# Mutating a minibinder against a Chloroflexota metal ABC transporter ATP-binding protein

The starting design was a 63-residue helical minibinder, set against the ATP-binding protein of a metal ABC transporter from Chloroflexota. All structures and binding effects described here came from computational prediction, not laboratory measurement.

Target sequence: MARGALAHDGPVIEIEGLTCGYGTELVLQDVHARITAGQLVGLVGPSGAGKTTLLRALLGQVPRMVGRVRVLGREVRPGAPPPGVAYVPQLETVDWNFPVTVEEVVLMGRAMRMRPWPWPGREDRRLMHRILDRLGIGSLARRHIRELSGGQQQRVFLARALISEPHVLLLDEPTSGVDVKTRDEVLHLLGDLNRDGMTIVLTTHELNAVAAHLPWVLCINGSLIAQGDPDEVFTPEVLWRTYGAAMQVVRQDGLLLVADAAPHRLREQLRHRHAHRHGEEAPHEHEHAHGDDHHHHHRLDLAEALPPLDPDARAPRAAGR

Starting binder: MTFLELAKELKRIVEEAKRTGDKKAIRKAAVIQFAYQDYYQPKLRDPEIRELMEEIRELLLSK

Computed backbone of the complex, before any changes:
Amino acid sequence: MARGALAHDGPVIEIEGLTCGYGTELVLQDVHARITAGQLVGLVGPSGAGKTTLLRALLGQVPRMVGRVRVLGREVRPGAPPPGVAYVPQLETVDWNFPVTVEEVVLMGRAMRMRPWPWPGREDRRLMHRILDRLGIGSLARRHIRELSGGQQQRVFLARALISEPHVLLLDEPTSGVDVKTRDEVLHLLGDLNRDGMTIVLTTHELNAVAAHLPWVLCINGSLIAQGDPDEVFTPEVLWRTYGAAMQVVRQDGLLLVADAAPHRLREQLRHRHAHRHGEEAPHEHEHAHGDDHHHHHRLDLAEALPPLDPDARAPRAAGR
Amino acid sequence: MTFLELAKELKRIVEEAKRTGDKKAIRKAAVIQFAYQDYYQPKLRDPEIRELMEEIRELLLSK
């Protein structure tokens, strides 16, 4: 019932001329973006680019906004989070000193949607257990959240978000500070939720994870620099405009890799792929490539592969799907 | 009601719970403050709100 009451026409998220910040600090300027139902979108950009502020604007948590933000067909106003949207914060910002249990934290996600009163009931607890089981942490319900690994803590906050039964899930750096295996598990889980119809926006600074896992990306640095399929958007020009740094982009056999202008690292990656074609080399640990190159051909000529850094805005403007 | 007014009321409730030894109310308040961290984090830019939330935190975590 509550979910059906949020029906609307058009994009799930509409941002038109958003200029916002805190006090006298202007963080975002003239941002335009649209996100359609069922998209899985990465939001990338340097530290201080406004990624978290954009998510908070969608939640009504930025006090000074001009322009227009609509979520699920409703205009967002400061102080009133839109129905049907849930947020997973960056774990590094959480004060872990409170001795609270997993179930206590998760059940509060139900109260946040409606009100903190009355306390969650039996139906909410059944939903909680179903979500915790789906997230592989069902046995941890009575554990203190402080006792959990970072990956488990992330799943607790995801459970808190999911218990409100959202249509839109916003995640702030959900893979920050975790190892590669845990990152891949989180991104796979988000992919499963997305295939079930969830609209997902996550922030990250990990460009190669975006290139490997996400179908759509928004590049932000105070404003929207580019958006689209990472295969089309991650060009040296767009990355220069976004990060202010020269970056190398390699596209080979369906693989998209982004690196700093650090030729030895990129050259080693390219040589690994060519060596596979001619016979097996040592596995991925060919780390001394700068000293032992004998597969001659593969160092691309990176000077020729770098386009001039001219910040023309040629990235596609497609609003996803 | 402004968030500042809400925080003052929460502090009053926690102070009363500490005074009367109502450990259930203290635990409930701790869960609420923990679970709502992402909601109030942006409001901590206001120094008055920041000081008040820290006072509440100290009340909740003290013996």

The binder's second helix made most of the contacts. Its Phe34 sat among the target's Val94, Phe98, Val100, Val105 and Phe157, with salt bridges on either side, from binder Arg27 to target Glu104 and from binder Asp38 to target Arg160. The third helix lay against the target loop carrying Asp95 and Phe98. Each new design was made from the best one so far, the incumbent, and compared with it.

## 1. D38T

The D38T variant was predicted to leave the binder better able to bind the target. Asp38, on the second helix, had paired with target Arg160 and touched Arg56, Tyr87 and Pro89. As the pose shifted, Thr38 hydrogen-bonded to Arg160 and packed against target Val94 and Phe157. Threonine's hydroxyl and methyl groups plausibly suited this partly polar, partly greasy site. This design became the incumbent.

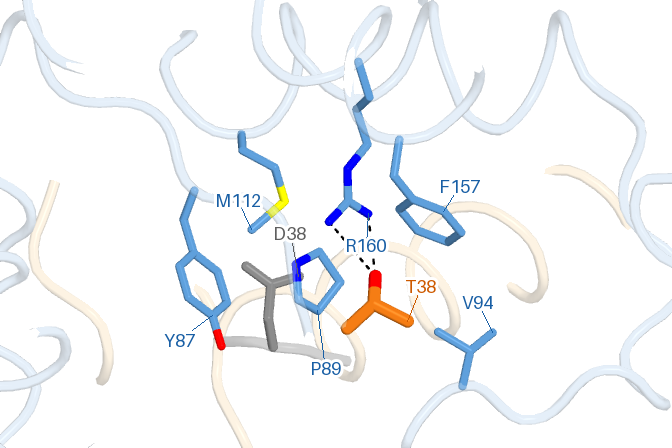
D38T, with the old side chain in gray, the new one in orange and target residues, including Val94, Phe157 and Arg160, in blue. Here and below, any dashes link polar atoms that lie close in one sampled model; the discussion ignores those that don't recur across predictions.

## 2. R27Q+P42E+K43E

Carrying R27Q+P42E+K43E, the binder showed improved predicted binding. Gln27 kept the arginine's hydrogen bond to the backbone of target Pro99 and replaced its salt bridge to Glu104 with a hydrogen bond. In the loop after the second helix, Pro42 had no steady contact in the incumbent, whereas Glu42 lay against target Tyr22 and Arg56. Position 43 stayed unengaged. All three mutations were carried forward, though none could be credited alone.

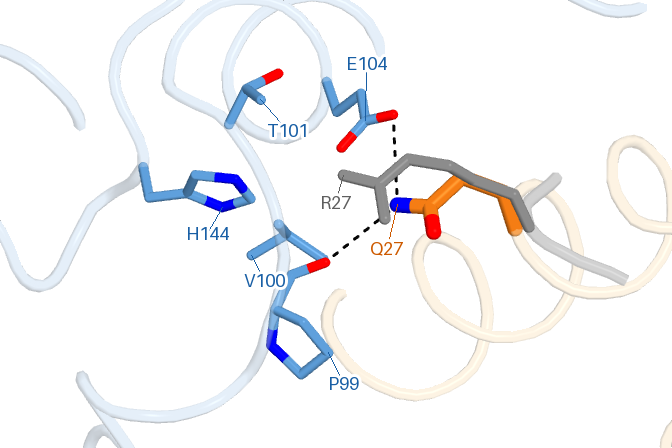
R27Q beside target Pro99, Val100 and Glu104.

## 3. Q27E+Q33D

In the Q27E+Q33D variant, the modelled interaction with the target was weakened. Glu27 lost the glutamine's hydrogen bonds to target Pro99 and Glu104, while Asp33 touched target Phe98 as Gln33 had. A carboxylate cannot donate hydrogen bonds and would repel Glu104, making position 27 the likelier cause. The pair was dropped.

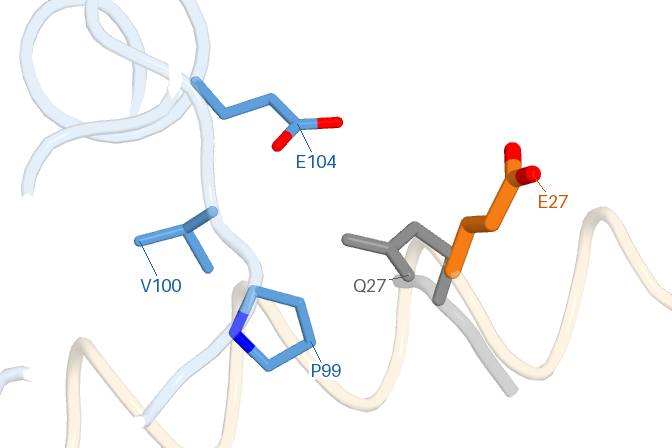
Q27E near target Pro99, Val100 and Glu104.

## 4. E42L

E42L was computed to be an affinity-neutral mutation. Leucine rested against target Tyr22 and Arg56 just as glutamate had, suggesting that this loop position did not need a negative charge. The incumbent stayed.

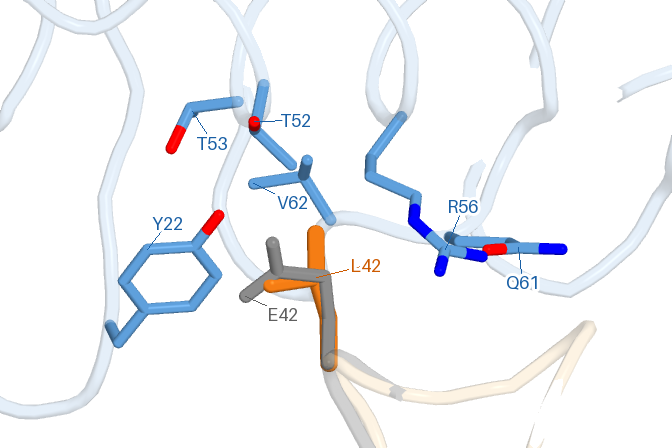
E42L alongside target Tyr22 and Arg56.

## 5. K28F+Y40F

Carrying K28F+Y40F, the predicted complex appeared less stable than the incumbent's. Lys28 had lain against target Trp119, but Phe28 met Trp117 instead. Position 40 only grazed the region around target Met112 with either ring. The pose shifted, and binder Val31 and Ile32 also left Trp119, which may have outweighed a new salt bridge from binder Glu42 to target Arg56. Neither mutation was kept.

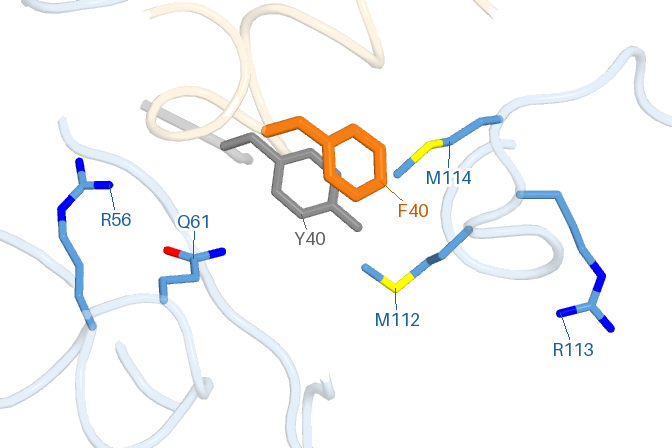
Y40F near target Met112, Arg113 and Met114.

## 6. Q41W+R45E

When Q41W+R45E was introduced, predicted binding was greatly weakened. Gln41, in the binder's loop, had hydrogen-bonded to target Arg56 and Thr93; tryptophan lost those bonds and merely brushed the surface. Arg45 had hardly touched the target, and Glu45 found no steady partner. The lost hydrogen bonds were the more evident explanation, although the charge reversal may have contributed. The design was discarded.

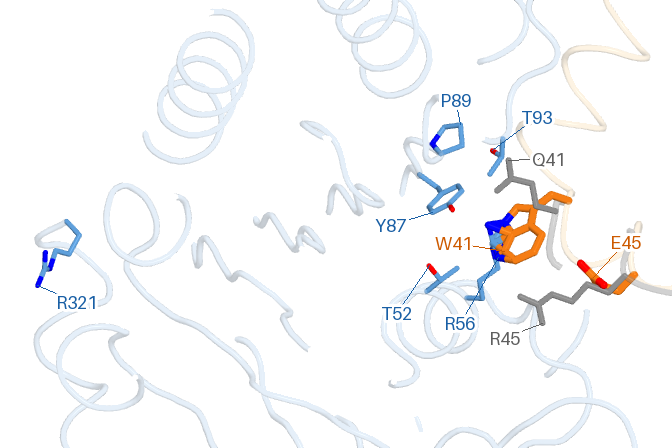
Q41W+R45E with target Thr52, Arg56, Tyr87, Thr93 and Arg321.

## 7. A30I+Q33A

The A30I+Q33A variant was expected to bind the target better. On the second helix, Ala30 and Gln33 had both touched target Phe98. Ile30 now packed against Pro99, and Ala33 only skimmed Phe98. Binder Gln37 gained contact with Phe98 and a hydrogen bond to the backbone of target Asp95. Adding bulk at one position and removing it at the other perhaps fitted the helix more closely to this loop. Both mutations entered the incumbent.

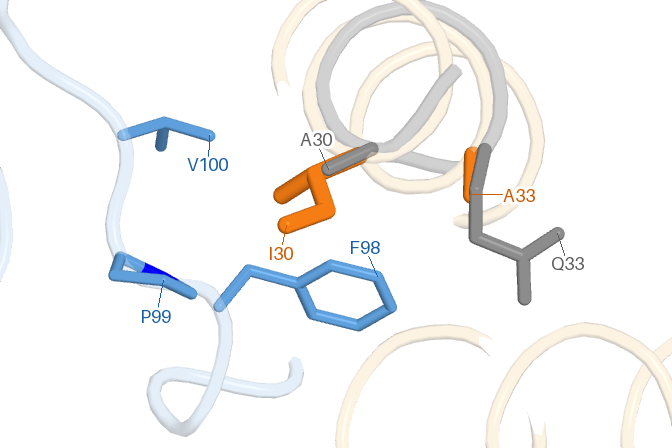
A30I+Q33A against target Phe98, Pro99 and Val100.

## 8. I13W+T38I

Carrying I13W+T38I, the binder was impaired in predicted binding. On the first helix, Trp13 touched target Pro116 where Ile13 had touched Trp117. Ile38 retained the packing on target Val94 and Phe157 and added Pro89, but had no hydroxyl to offer Arg160. Leaving that arginine without this partner may have been costly, though Trp13 could share the blame. The incumbent stood.

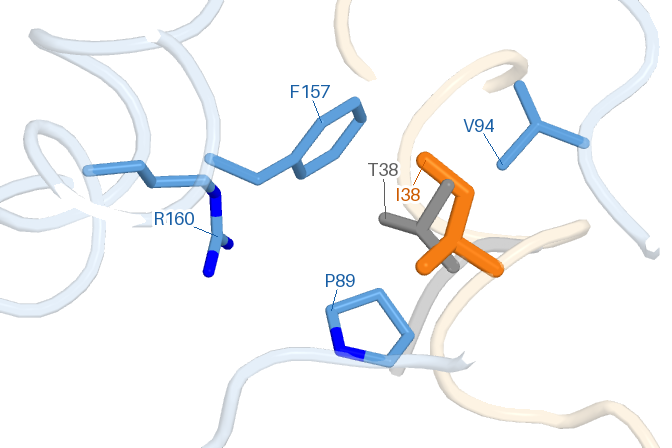
T38I among target Pro89, Val94, Phe157 and Arg160.

## 9. L6A+A35S

In the L6A+A35S variant, the computed interaction was strengthened. Leu6, on the first helix, had touched target Met114 and Arg115, and Ala6 kept only Met114. Ser35 sat on target Met108, as alanine had. New contacts formed elsewhere, from binder Met1, Phe3 and Tyr40 to target Arg115, Met114 and Arg113, respectively. The smaller residue at position 6 may have let these settle, but the contacts showed no clear role for the serine. Both mutations were retained.

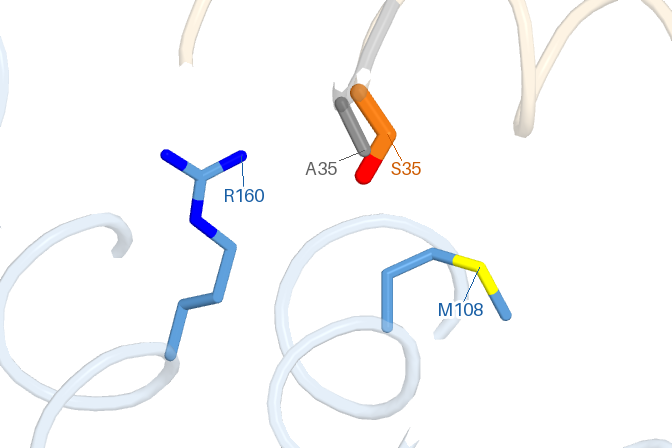
A35S near target Met108 and Arg160.

## 10. Q37Y

Q37Y was predicted to be neutral for affinity. Gln37 had hydrogen-bonded to the backbone of target Asp95, whereas tyrosine packed against Phe98. Aromatic packing apparently made up for the lost polar contact without exceeding it, so Gln37 remained.

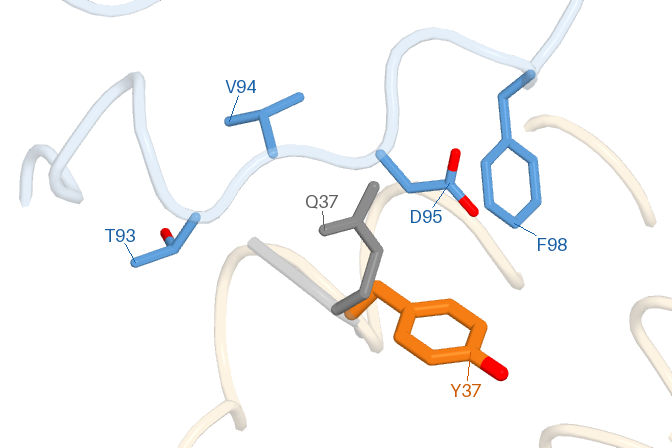
Q37Y beside target Asp95 and Phe98.

## 11. I32W+Q37Y

With I32W+Q37Y, the modelled complex appeared less stable than the incumbent's. Tyr37 again traded target Asp95 for Phe98. Ile32 had packed on target Trp119, but Trp32 lay against Met108, Ala111, Arg115 and Pro116 instead. Since Q37Y alone was neutral, the tryptophan was the probable cause, perhaps being too bulky to preserve the fit against Trp119 despite its wider reach. The pair was rejected.

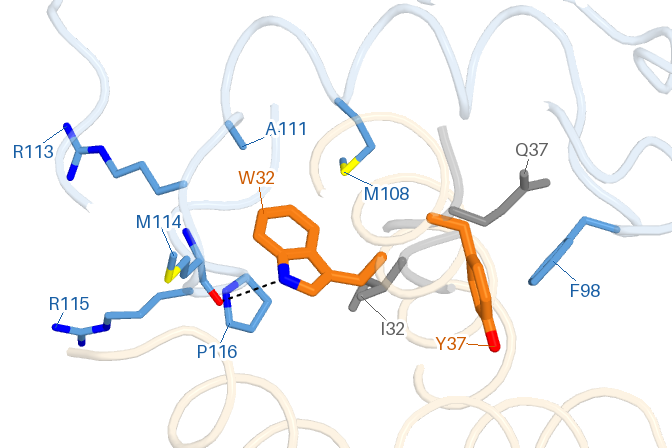
I32W+Q37Y with target Phe98, Met108, Ala111, Arg115 and Pro116.

## 12. I32M+L61Y

Introducing I32M+L61Y left predicted binding essentially unchanged. The flexible Met32 kept the isoleucine's contact with target Trp119 and also reached Pro116. On the third helix, Tyr61 packed against target Pro99 as leucine had. With the existing partners preserved but no evident benefit, the incumbent stayed.

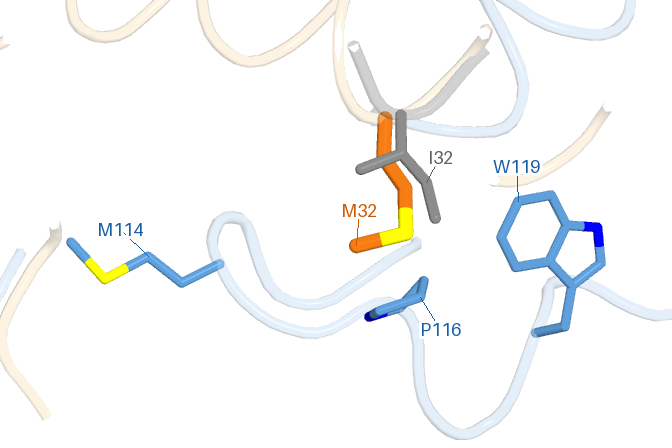
I32M next to target Met114, Pro116 and Trp119.

## 13. E42Q

The E42Q variant was predicted to leave the binder just as able to bind. Gln42 stayed against target Tyr22 but lost the glutamate's contact with Arg56. Together with E42L, this suggested that neither the charge nor that contact was essential. Glu42 remained.

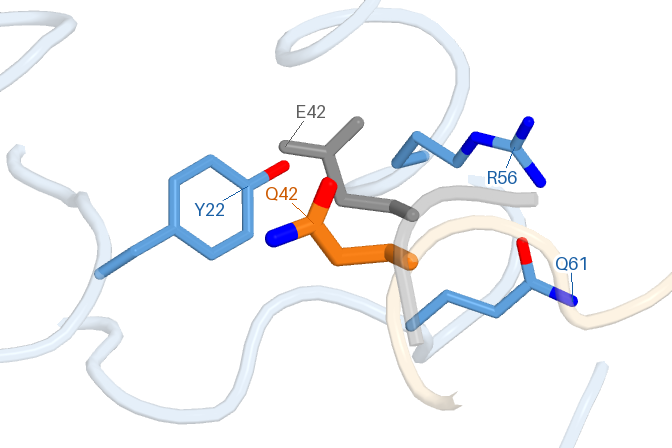
E42Q near target Tyr22, Arg56 and Gln61.

## 14. Q27I+V31K+T38Y

Carrying Q27I+V31K+T38Y, the binder was severely impaired in predicted binding. The complex could not be modelled reliably, so the new contacts were unknown. In principle, Ile27 could not reproduce the hydrogen bonds to target Pro99 and Glu104, Lys31 put a charge where valine had packed on target Met108, and Tyr38 was large for the threonine's site by target Phe157. Any of these could have contributed, and none was kept.

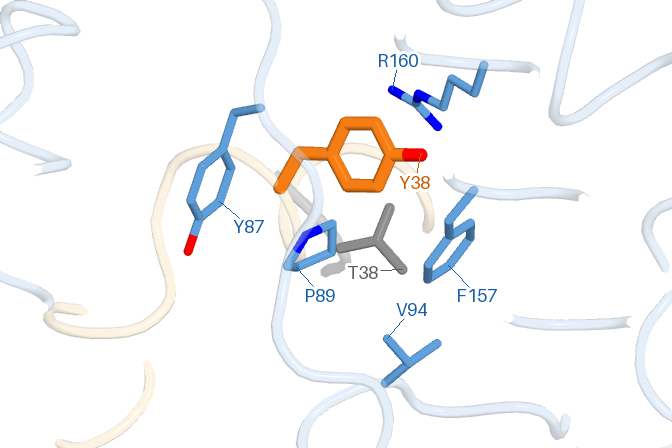
T38Y with target Val94, Phe157 and Arg160.

## 15. V31A+E43I

In the V31A+E43I variant, the predicted interaction was weakened. Val31 had packed against target Glu104 and Met108, while alanine reached only Met108. Ile43 packed on target Gln61, which glutamate had barely reached. Binder Tyr39 also lost its hydrogen bond to target Arg160. Thinner packing under the second helix was a plausible cause, though the mutations were not tested separately. The incumbent was retained.

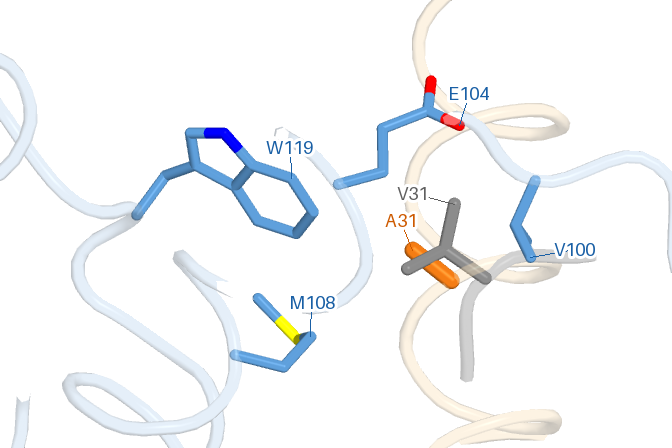
V31A facing target Val100, Glu104 and Met108.

## The final design

Design 9 was the best overall, carrying L6A+R27Q+A30I+Q33A+A35S+D38T+P42E+K43E. It was predicted to bind far better than the start, with a confidently modelled interface.

Final binder: MTFLEAAKELKRIVEEAKRTGDKKAIQKAIVIAFSYQTYYQEELRDPEIRELMEEIRELLLSK

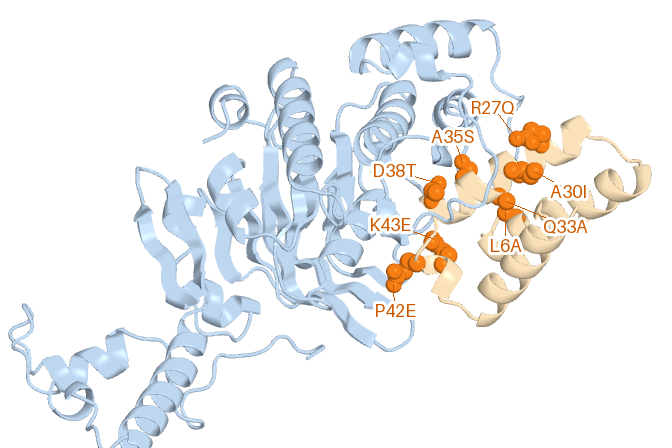
The final complex, with the target in pale blue, the binder in pale orange and side chains that differ from the start as orange spheres.

## What this target wants from a binder

The predictions favored a helix with a hydrophobic center and neutral hydrogen-bonding residues at its edges. Binder Phe34, never varied, occupied the patch around target Val94, Phe98 and Phe157. Around it, the favored design had medium-sized hydrophobic side chains at binder positions 30, 31 and 32, facing target Pro99, Met108 and Trp119, and small ones at 6, 33 and 35.

The favored polar partners were binder Gln27 for target Pro99 and Glu104, Thr38 for Arg160, and Gln41 for Thr93. Position 37 accepted glutamine or tyrosine, and position 42 accepted glutamate, glutamine or leucine.

The predictions disfavored designs with an acid at binder position 27, alanine or lysine at 31, isoleucine at 38, or large aromatics at 28, 32, 38 or 41. Most of these warnings came from combined mutations, so only Thr38 and the tolerance at 37 and 42 rested on single changes.